Engineer: The target is the quinol monooxygenase YgiN: MNTPLYVFAKFHCQADKVKEMKALLQEFITETLANEEGCITYTYLQSTEDETLFTSLEIWQNSEVEAAHWEMEHMKRLLAKLPEVADGDAEITKYTRA

The starting binder is a nanobody: QVQLVESGGGLVQAGDSLRLSCAASGRTSSIGEMAWFRQAPGKEREFVAAIIWPSDYTYYADSVRGRFTISKDNAKNTVNLRMNSLKSEDTAIYYCAASRRINLNYGGDPSAYDYWGQGTQVTVSS

Predicted complex (target, then binder):
Amino acid sequence: MNTPLYVFAKFHCQADKVKEMKALLQEFITETLANEEGCITYTYLQSTEDETLFTSLEIWQNSEVEAAHWEMEHMKRLLAKLPEVADGDAEITKYTRA
Amino acid sequence: QVQLVESGGGLVQAGDSLRLSCAASGRTSSIGEMAWFRQAPGKEREFVAAIIWPSDYTYYADSVRGRFTISKDNAKNTVNLRMNSLKSEDTAIYYCAASRRINLNYGGDPSAYDYWGQGTQVTVSS
């Protein structure tokens, strides 16, 4: 199916690691946009009410390119860094345009 | 929701290898990660290994690192645990578990897992 997929991954960072999390998320953005042609939008947003709360804002050409995203070398490398700055679990929700 | 069925348990000798499989069915697209836990008689359920389901990223308890390998087979919706160099202390009921979330600290807290199999017995004789 060639239906654009909208993805939000919601998570927290450790209270004393906000700066470090933002730096790591910038690496995710840079590498994803540089290496994944099927990525339409890829960024991270910070809550205005809780500085430790973040969500991704992702748009993929289809579900197949989104699935391939998880297998990219940069994803494996950057996921290995997350325990140093993250706190808890990520909730991932996926949508198509209504 | 998600149903998990383990297989491959049995009686083996210390030093042997064994491969466990966990077949997932139902709403498997909601799985964020899958894991193996084990419970020996008189002990609490303990973490063994996990895999982030959309990727091949894995993490392990210290007691099994280097001996056990978790892997997945996307075509069969299965997660496997290859256990090498088995020891008597590996004797336990092994449980497959799945979570809708992804643990970003790579911790093995059983309360974080939403779905559980019924378990498969592994017995390692010395």

Where does it sit?

Analyst: It covers a helical patch of the target that includes Trp70 and Leu79, the loop from Ala86 to Ala90, and the strand residues Phe11, Ile92 and Lys94. The binder's CDR2 leans on the helical patch, while CDR3 pairs with the loop's backbone. Numbering is sequential along each chain, not by an antibody scheme. All structures and binding effects here are computed, and none is measured.

Engineer: Call the best design so far the parent. What does Pro54Ala/Ser55Asn/Tyr57Ala do? In CDR2, Pro54 and Ser55 touch target Trp70, and Tyr57 touches target Ala80.

Analyst: This mutant is expected to be a much weaker binder. It has no reliable placement on the target. Losing proline's rigidity and tyrosine's surface may both matter, but the substitutions cannot be judged separately.

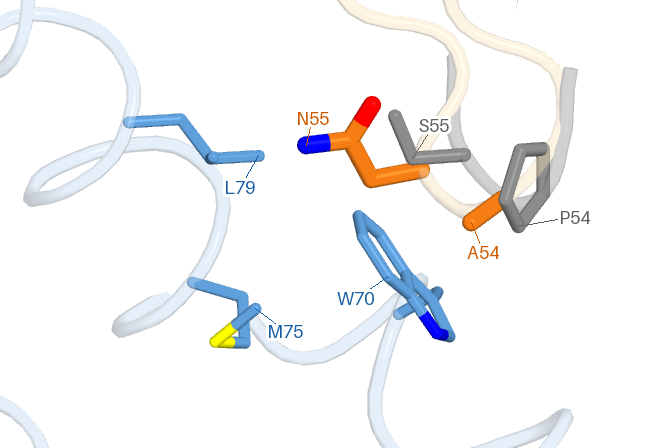
Pro54Ala/Ser55Asn overlaid on the parent's pose, with old side chains gray, new ones orange, and target Trp70, Met75 and Leu79 blue. In every panel, a dashed line is a polar contact in that particular model; the text counts only contacts that most of the models share.

Engineer: And Ser55Ala/Arg100Thr/Pro110Glu? Ser55 rests on target Trp70, while the two CDR3 residues make no lasting contact.

Analyst: It is expected to be a stronger binder and becomes the parent. Ala55 keeps the tryptophan contact, Thr100 and Glu110 stay unengaged, and binder Asp56 is no longer near target Glu71. Reduced repulsion may help, though no single substitution can take the credit.

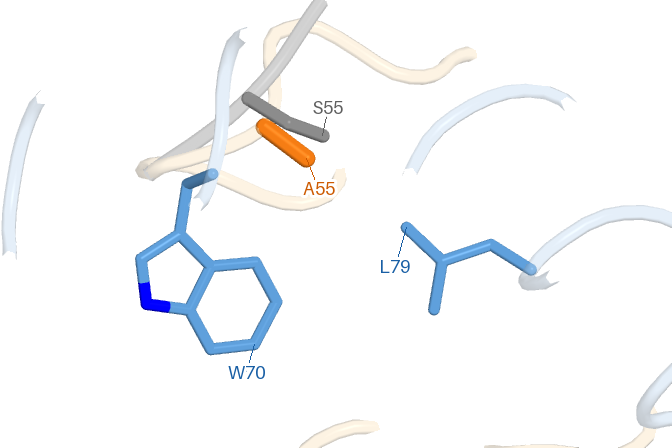
Ser55Ala beside target Trp70 and Leu79.

Engineer: What about Leu104Asp? This CDR3 leucine nestles against target Phe11, Ala86 and Ala90, and its backbone hydrogen-bonds to that of Gly88.

Analyst: A much weaker binder is expected, with no dependable bound arrangement. Aspartate probably pays heavily to shed water in such a nonpolar pocket.

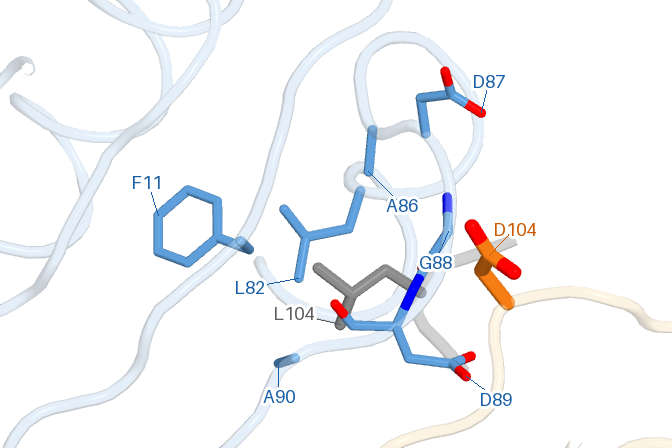
Leu104Asp overlaid on the parent's pose, near target Phe11, Ala86 and Ala90.

Engineer: How does Ala55Tyr fare, given that the alanine touches target Trp70?

Analyst: It is expected to be a weaker binder. The tyrosine reaches target Trp70 and Leu79, but binder Tyr57, Ile102 and Tyr106 lose their packing against target Ala80, Trp70 and Leu79, respectively. Its bulk seems to displace its neighbors.

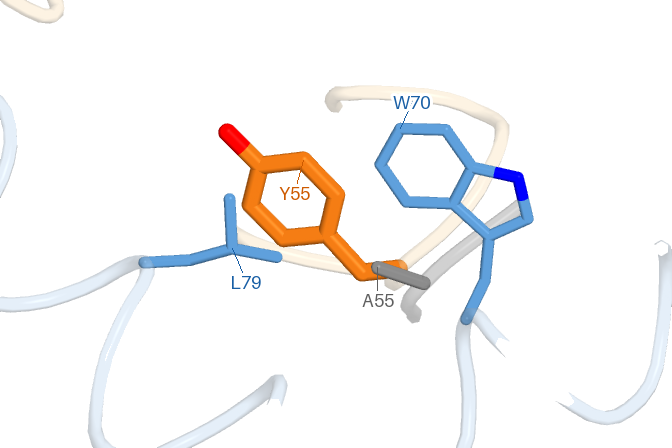
Ala55Tyr with target Trp70 and Leu79.

Engineer: Take Tyr57Pro/Leu104Tyr/Asn105Leu. Tyr57 meets target Ala80, Leu104 occupies the pocket, and Asn105 hydrogen-bonds to the target backbone at Ala86 and Gly88.

Analyst: That combination is expected to be a far weaker binder. No clear pose emerges. Tyrosine could overfill the pocket, leucine cannot form side-chain hydrogen bonds, and proline may distort CDR2, so the blame could lie with any of them.

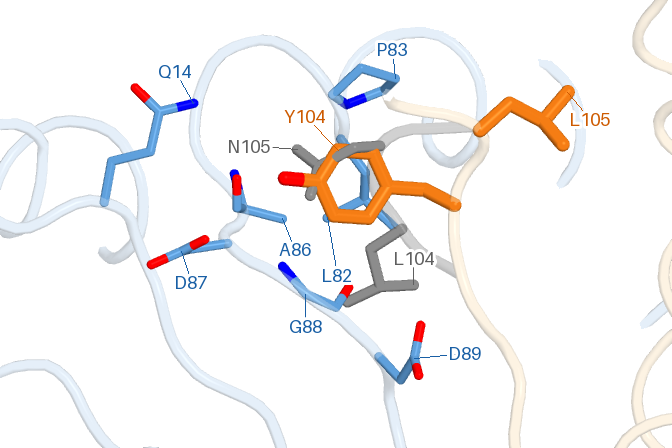
Leu104Tyr/Asn105Leu overlaid on the parent's pose, near target Pro83, Ala86 and Gly88.

Engineer: What happens with Ala112Ser? This CDR3 alanine only grazes target Asp89.

Analyst: A stronger binder is expected, and the substitution is carried forward. Serine hydrogen-bonds to Asp89, apparently turning a marginal contact into a useful one with little added bulk.

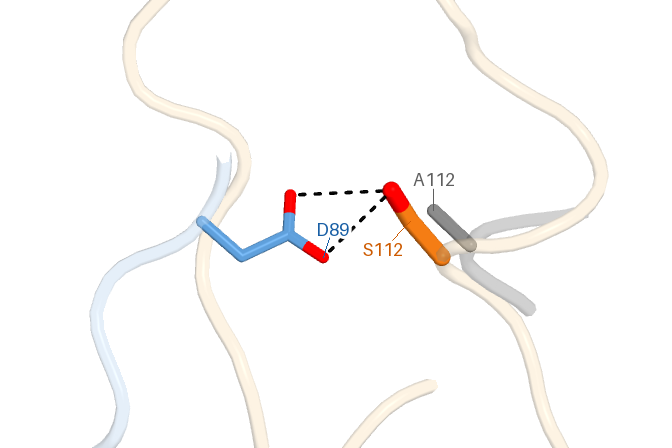
Ala112Ser next to target Asp89.

Engineer: And Ile102Lys? The CDR3 isoleucine lies against target Trp70 and pairs backbone to backbone with target Ala90.

Analyst: The mutant is expected to be a much weaker binder, and its position on the target is uncertain. Lysine probably replaces a branched hydrophobic contact with a charge that is costly to bury.

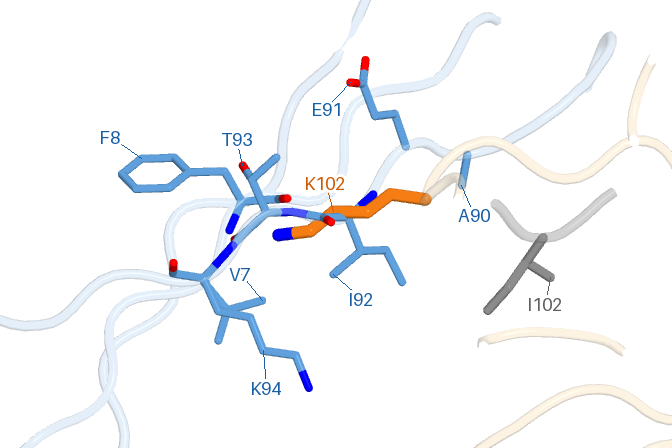
Ile102Lys overlaid on the parent's pose, near target Ala90, Ile92 and Lys94.

Engineer: Consider Ile52Val/Ala55Asp/Arg101Phe. In CDR2, Ile52 brushes target Trp70 and Ala55 rests on it. In CDR3, Arg101 forms a salt bridge with target Asp89.

Analyst: The expectation is a far weaker binder, without a trustworthy pose. A charge beside the tryptophan and the missing salt bridge are both plausible causes, but this mutant isolates neither.

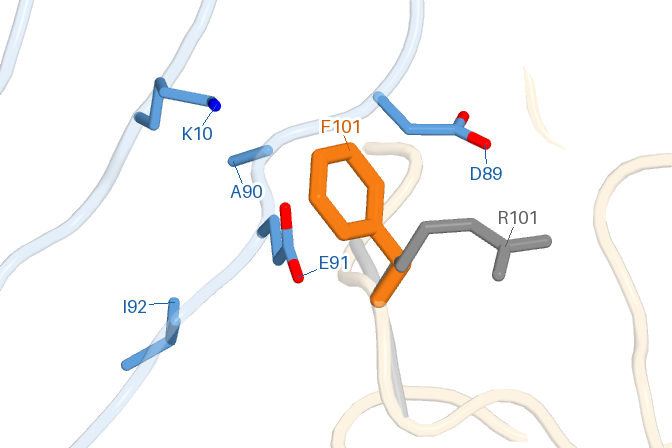
Arg101Phe overlaid on the parent's pose, near target Asp89, Ala90 and Glu91.

Engineer: What of Ile52Asp/Tyr57Gln/Tyr106Glu? Ile52 skims target Trp70, and Tyr57 meets target Ala80. Tyr106, in CDR3, lies on target Leu79 and Pro83 and hydrogen-bonds to the Leu79 backbone.

Analyst: It is expected to be a much weaker binder. No convincing complex forms in the prediction. Together, these polar and acidic side chains are probably a poor match for the largely nonpolar helical patch.

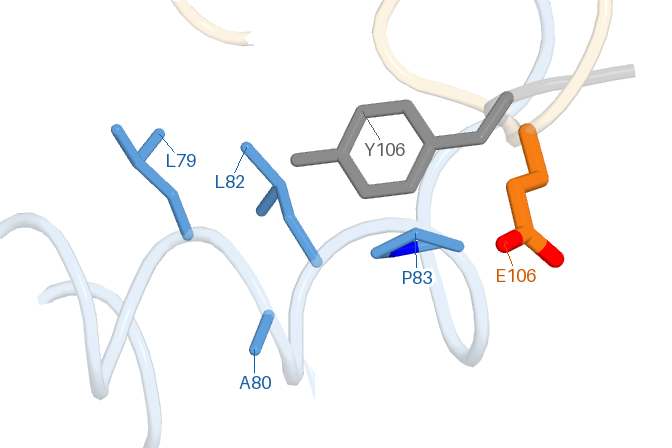
Tyr106Glu with target Leu79, Ala80, Leu82 and Pro83.

Engineer: How about Leu104Arg, at the leucine held by target Phe11, Ala86 and Ala90?

Analyst: This is also expected to be a far weaker binder, with no settled placement. Both charges now fare badly here, which suggests that the pocket needs a nonpolar occupant.

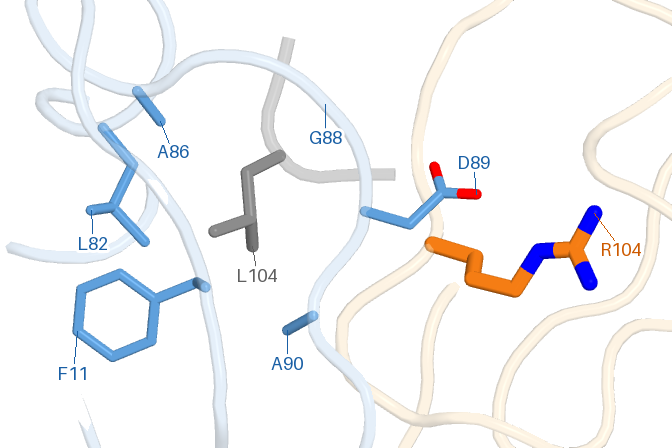
Leu104Arg overlaid on the parent's pose, near target Phe11, Ala86 and Ala90.

Engineer: And Tyr106Trp, where the tyrosine rests on target Leu79 and Pro83?

Analyst: A much weaker binder is expected. Tryptophan keeps both contacts and the hydrogen bond to the Leu79 backbone. Elsewhere, binder Pro54, Tyr57 and Asn103 lose contact with target Trp70, Ala80 and Asp89, respectively. Binder Leu104 now touches target Asp89, and binder Asp56 again approaches the like-charged target Glu71. The larger ring may preserve its own contacts by shifting the rest of the interface.

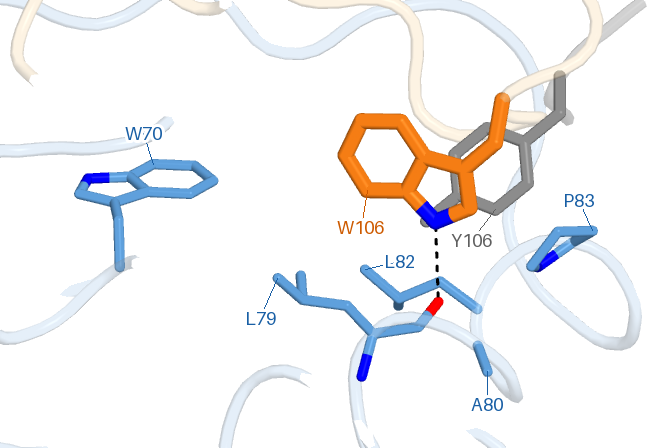
Tyr106Trp among target Trp70, Leu79 and Pro83.

Engineer: What does Gly32Tyr do? This CDR1 glycine has no consistent contact with the target.

Analyst: The mutant is expected to be a much stronger binder and becomes the parent. Tyrosine lies against target Trp70 and Ile92 and hydrogen-bonds to target Lys94. A ring with a polar tip suits a hydrophobic patch edged by lysine. That apparently outweighs losing binder Tyr57's contact with target Ala80 and binder Asn103's hydrogen bond to target Asp89.

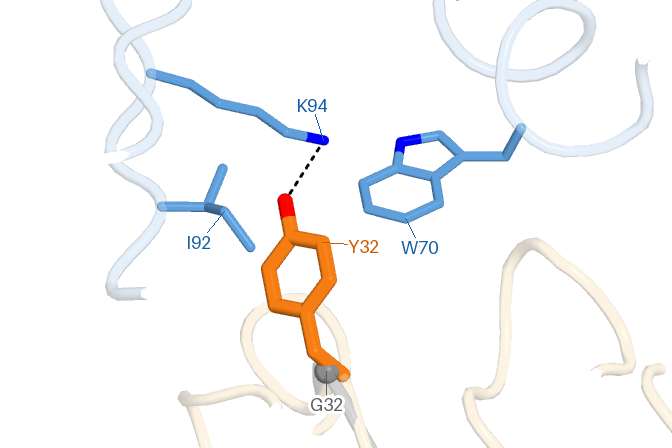
Gly32Tyr with target Trp70, Ile92 and Lys94.

Engineer: How does Pro54Arg compare? The proline sits against target Trp70.

Analyst: It is expected to be a weaker binder. Arginine keeps that contact and forms a salt bridge with target Glu66, while binder Tyr57 regains target Ala80. However, the arginine also comes near target Lys94. That repulsion, or the loss of proline's rigidity, may cost more than the bridge returns.

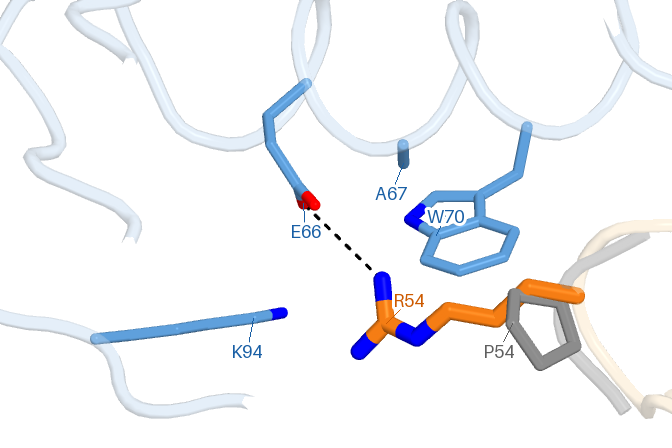
Pro54Arg amid target Glu66, Trp70 and Lys94.

Engineer: What about Arg101Phe alone? The arginine lies along target Asp89 and pairs with its charge.

Analyst: The expected result is a weaker binder. Phenylalanine touches target Asp89, Ala90 and Glu91 but cannot make the salt bridge. This acidic stretch probably prefers a positive partner to extra nonpolar surface.

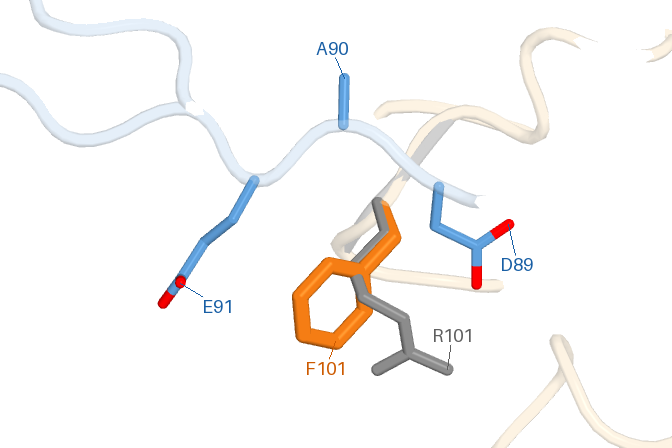
Arg101Phe beside target Asp89, Ala90 and Glu91.

Engineer: And Ile52Ser/Ile102Ala/Tyr106Trp? In this parent, Ile52 touches target Leu79, Ile102 touches target Trp70 and Ile92, and Tyr106 still lies on target Leu79 and Pro83.

Analyst: That mutant is expected to be a far weaker binder, and its pose is unresolved. Trimming both isoleucines probably removes hydrophobic packing, but Tyr106Trp is unfavorable alone in an earlier parent, so their share is unclear.

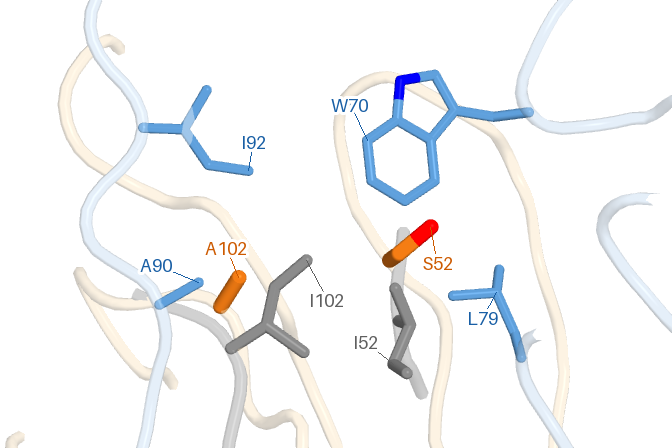
Ile52Ser/Ile102Ala with target Trp70, Leu79, Ala90 and Ile92.

Engineer: What follows from Tyr32Glu? The tyrosine covers target Trp70 and Ile92 and hydrogen-bonds to target Lys94.

Analyst: A much weaker binder is expected. Glutamate still touches Ile92 and forms a salt bridge with Lys94, but it loses Trp70. This suggests that the ring's packing matters more here than pairing charges.

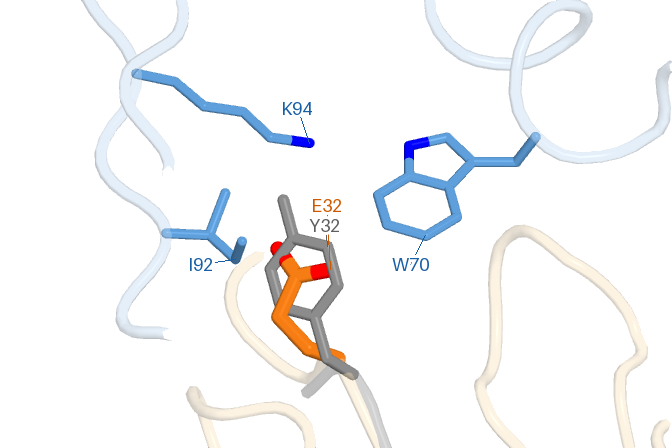
Tyr32Glu near target Trp70, Ile92 and Lys94.

Engineer: And Tyr57Arg? That tyrosine now leans on target Leu79.

Analyst: It is expected to be a weaker binder. Arginine touches target Leu79 and Ala80 and hydrogen-bonds to the target backbone at Lys76, while binder Asn105 gains a hydrogen bond to the backbone of target Pro83. These contacts do not explain the decline.

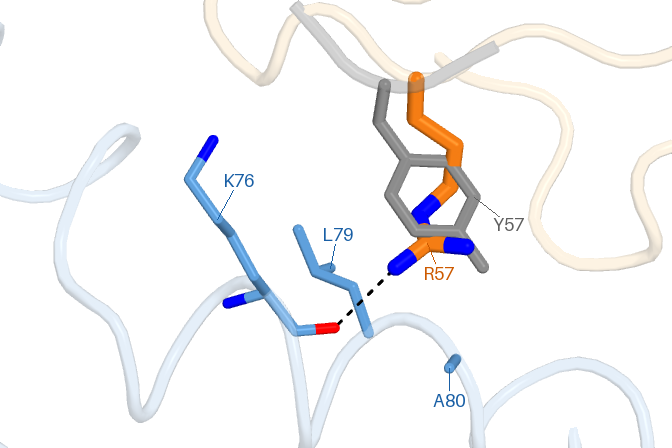
Tyr57Arg alongside target Lys76, Leu79 and Ala80.

Engineer: Which design comes out best overall?

Analyst: The one carrying Gly32Tyr/Ser55Ala/Arg100Thr/Pro110Glu/Ala112Ser. It is expected to be a much stronger binder than the starting nanobody, and its interface is predicted with confidence.

Its sequence is: QVQLVESGGGLVQAGDSLRLSCAASGRTSSIYEMAWFRQAPGKEREFVAAIIWPADYTYYADSVRGRFTISKDNAKNTVNLRMNSLKSEDTAIYYCAASTRINLNYGGDESSYDYWGQGTQVTVSS

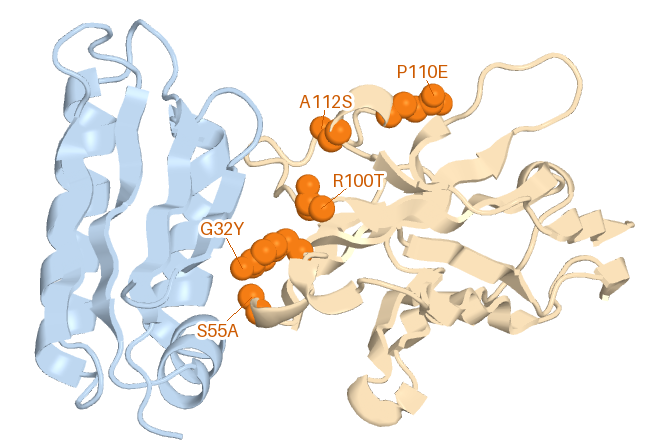
The whole final complex, with the target pale blue, the binder pale orange and the side chains that differ from the start as orange spheres.

Engineer: So what does this target want from a binder?

Analyst: The predictions favor a closely fitted hydrophobic center. That means leucine at binder position 104 for the pocket at target Phe11, and isoleucine at 102 with tyrosine at 32 for target Trp70 and Ile92. Tyrosine at 106 suits target Leu79 and Pro83. In CDR2, they favor compact Pro54 and Ala55 against target Trp70, with binder Ile52 and Tyr57 against target Leu79.

Along the target loop, they favor polar partners. Binder Arg101 supplies a positive charge and Ser112 a small hydroxyl group for target Asp89. Binder Asn105 and the backbones of Ile102 and Leu104 hydrogen-bond to the loop's main chain.

They disfavor charges at binder positions 102 and 104, larger rings at 55 and 106, and trading the ring at 32, 54 or 57 for a charged side chain. A new salt bridge or extra contact need not improve predicted binding, so each is best weighed against what the old residue and its neighbors give up.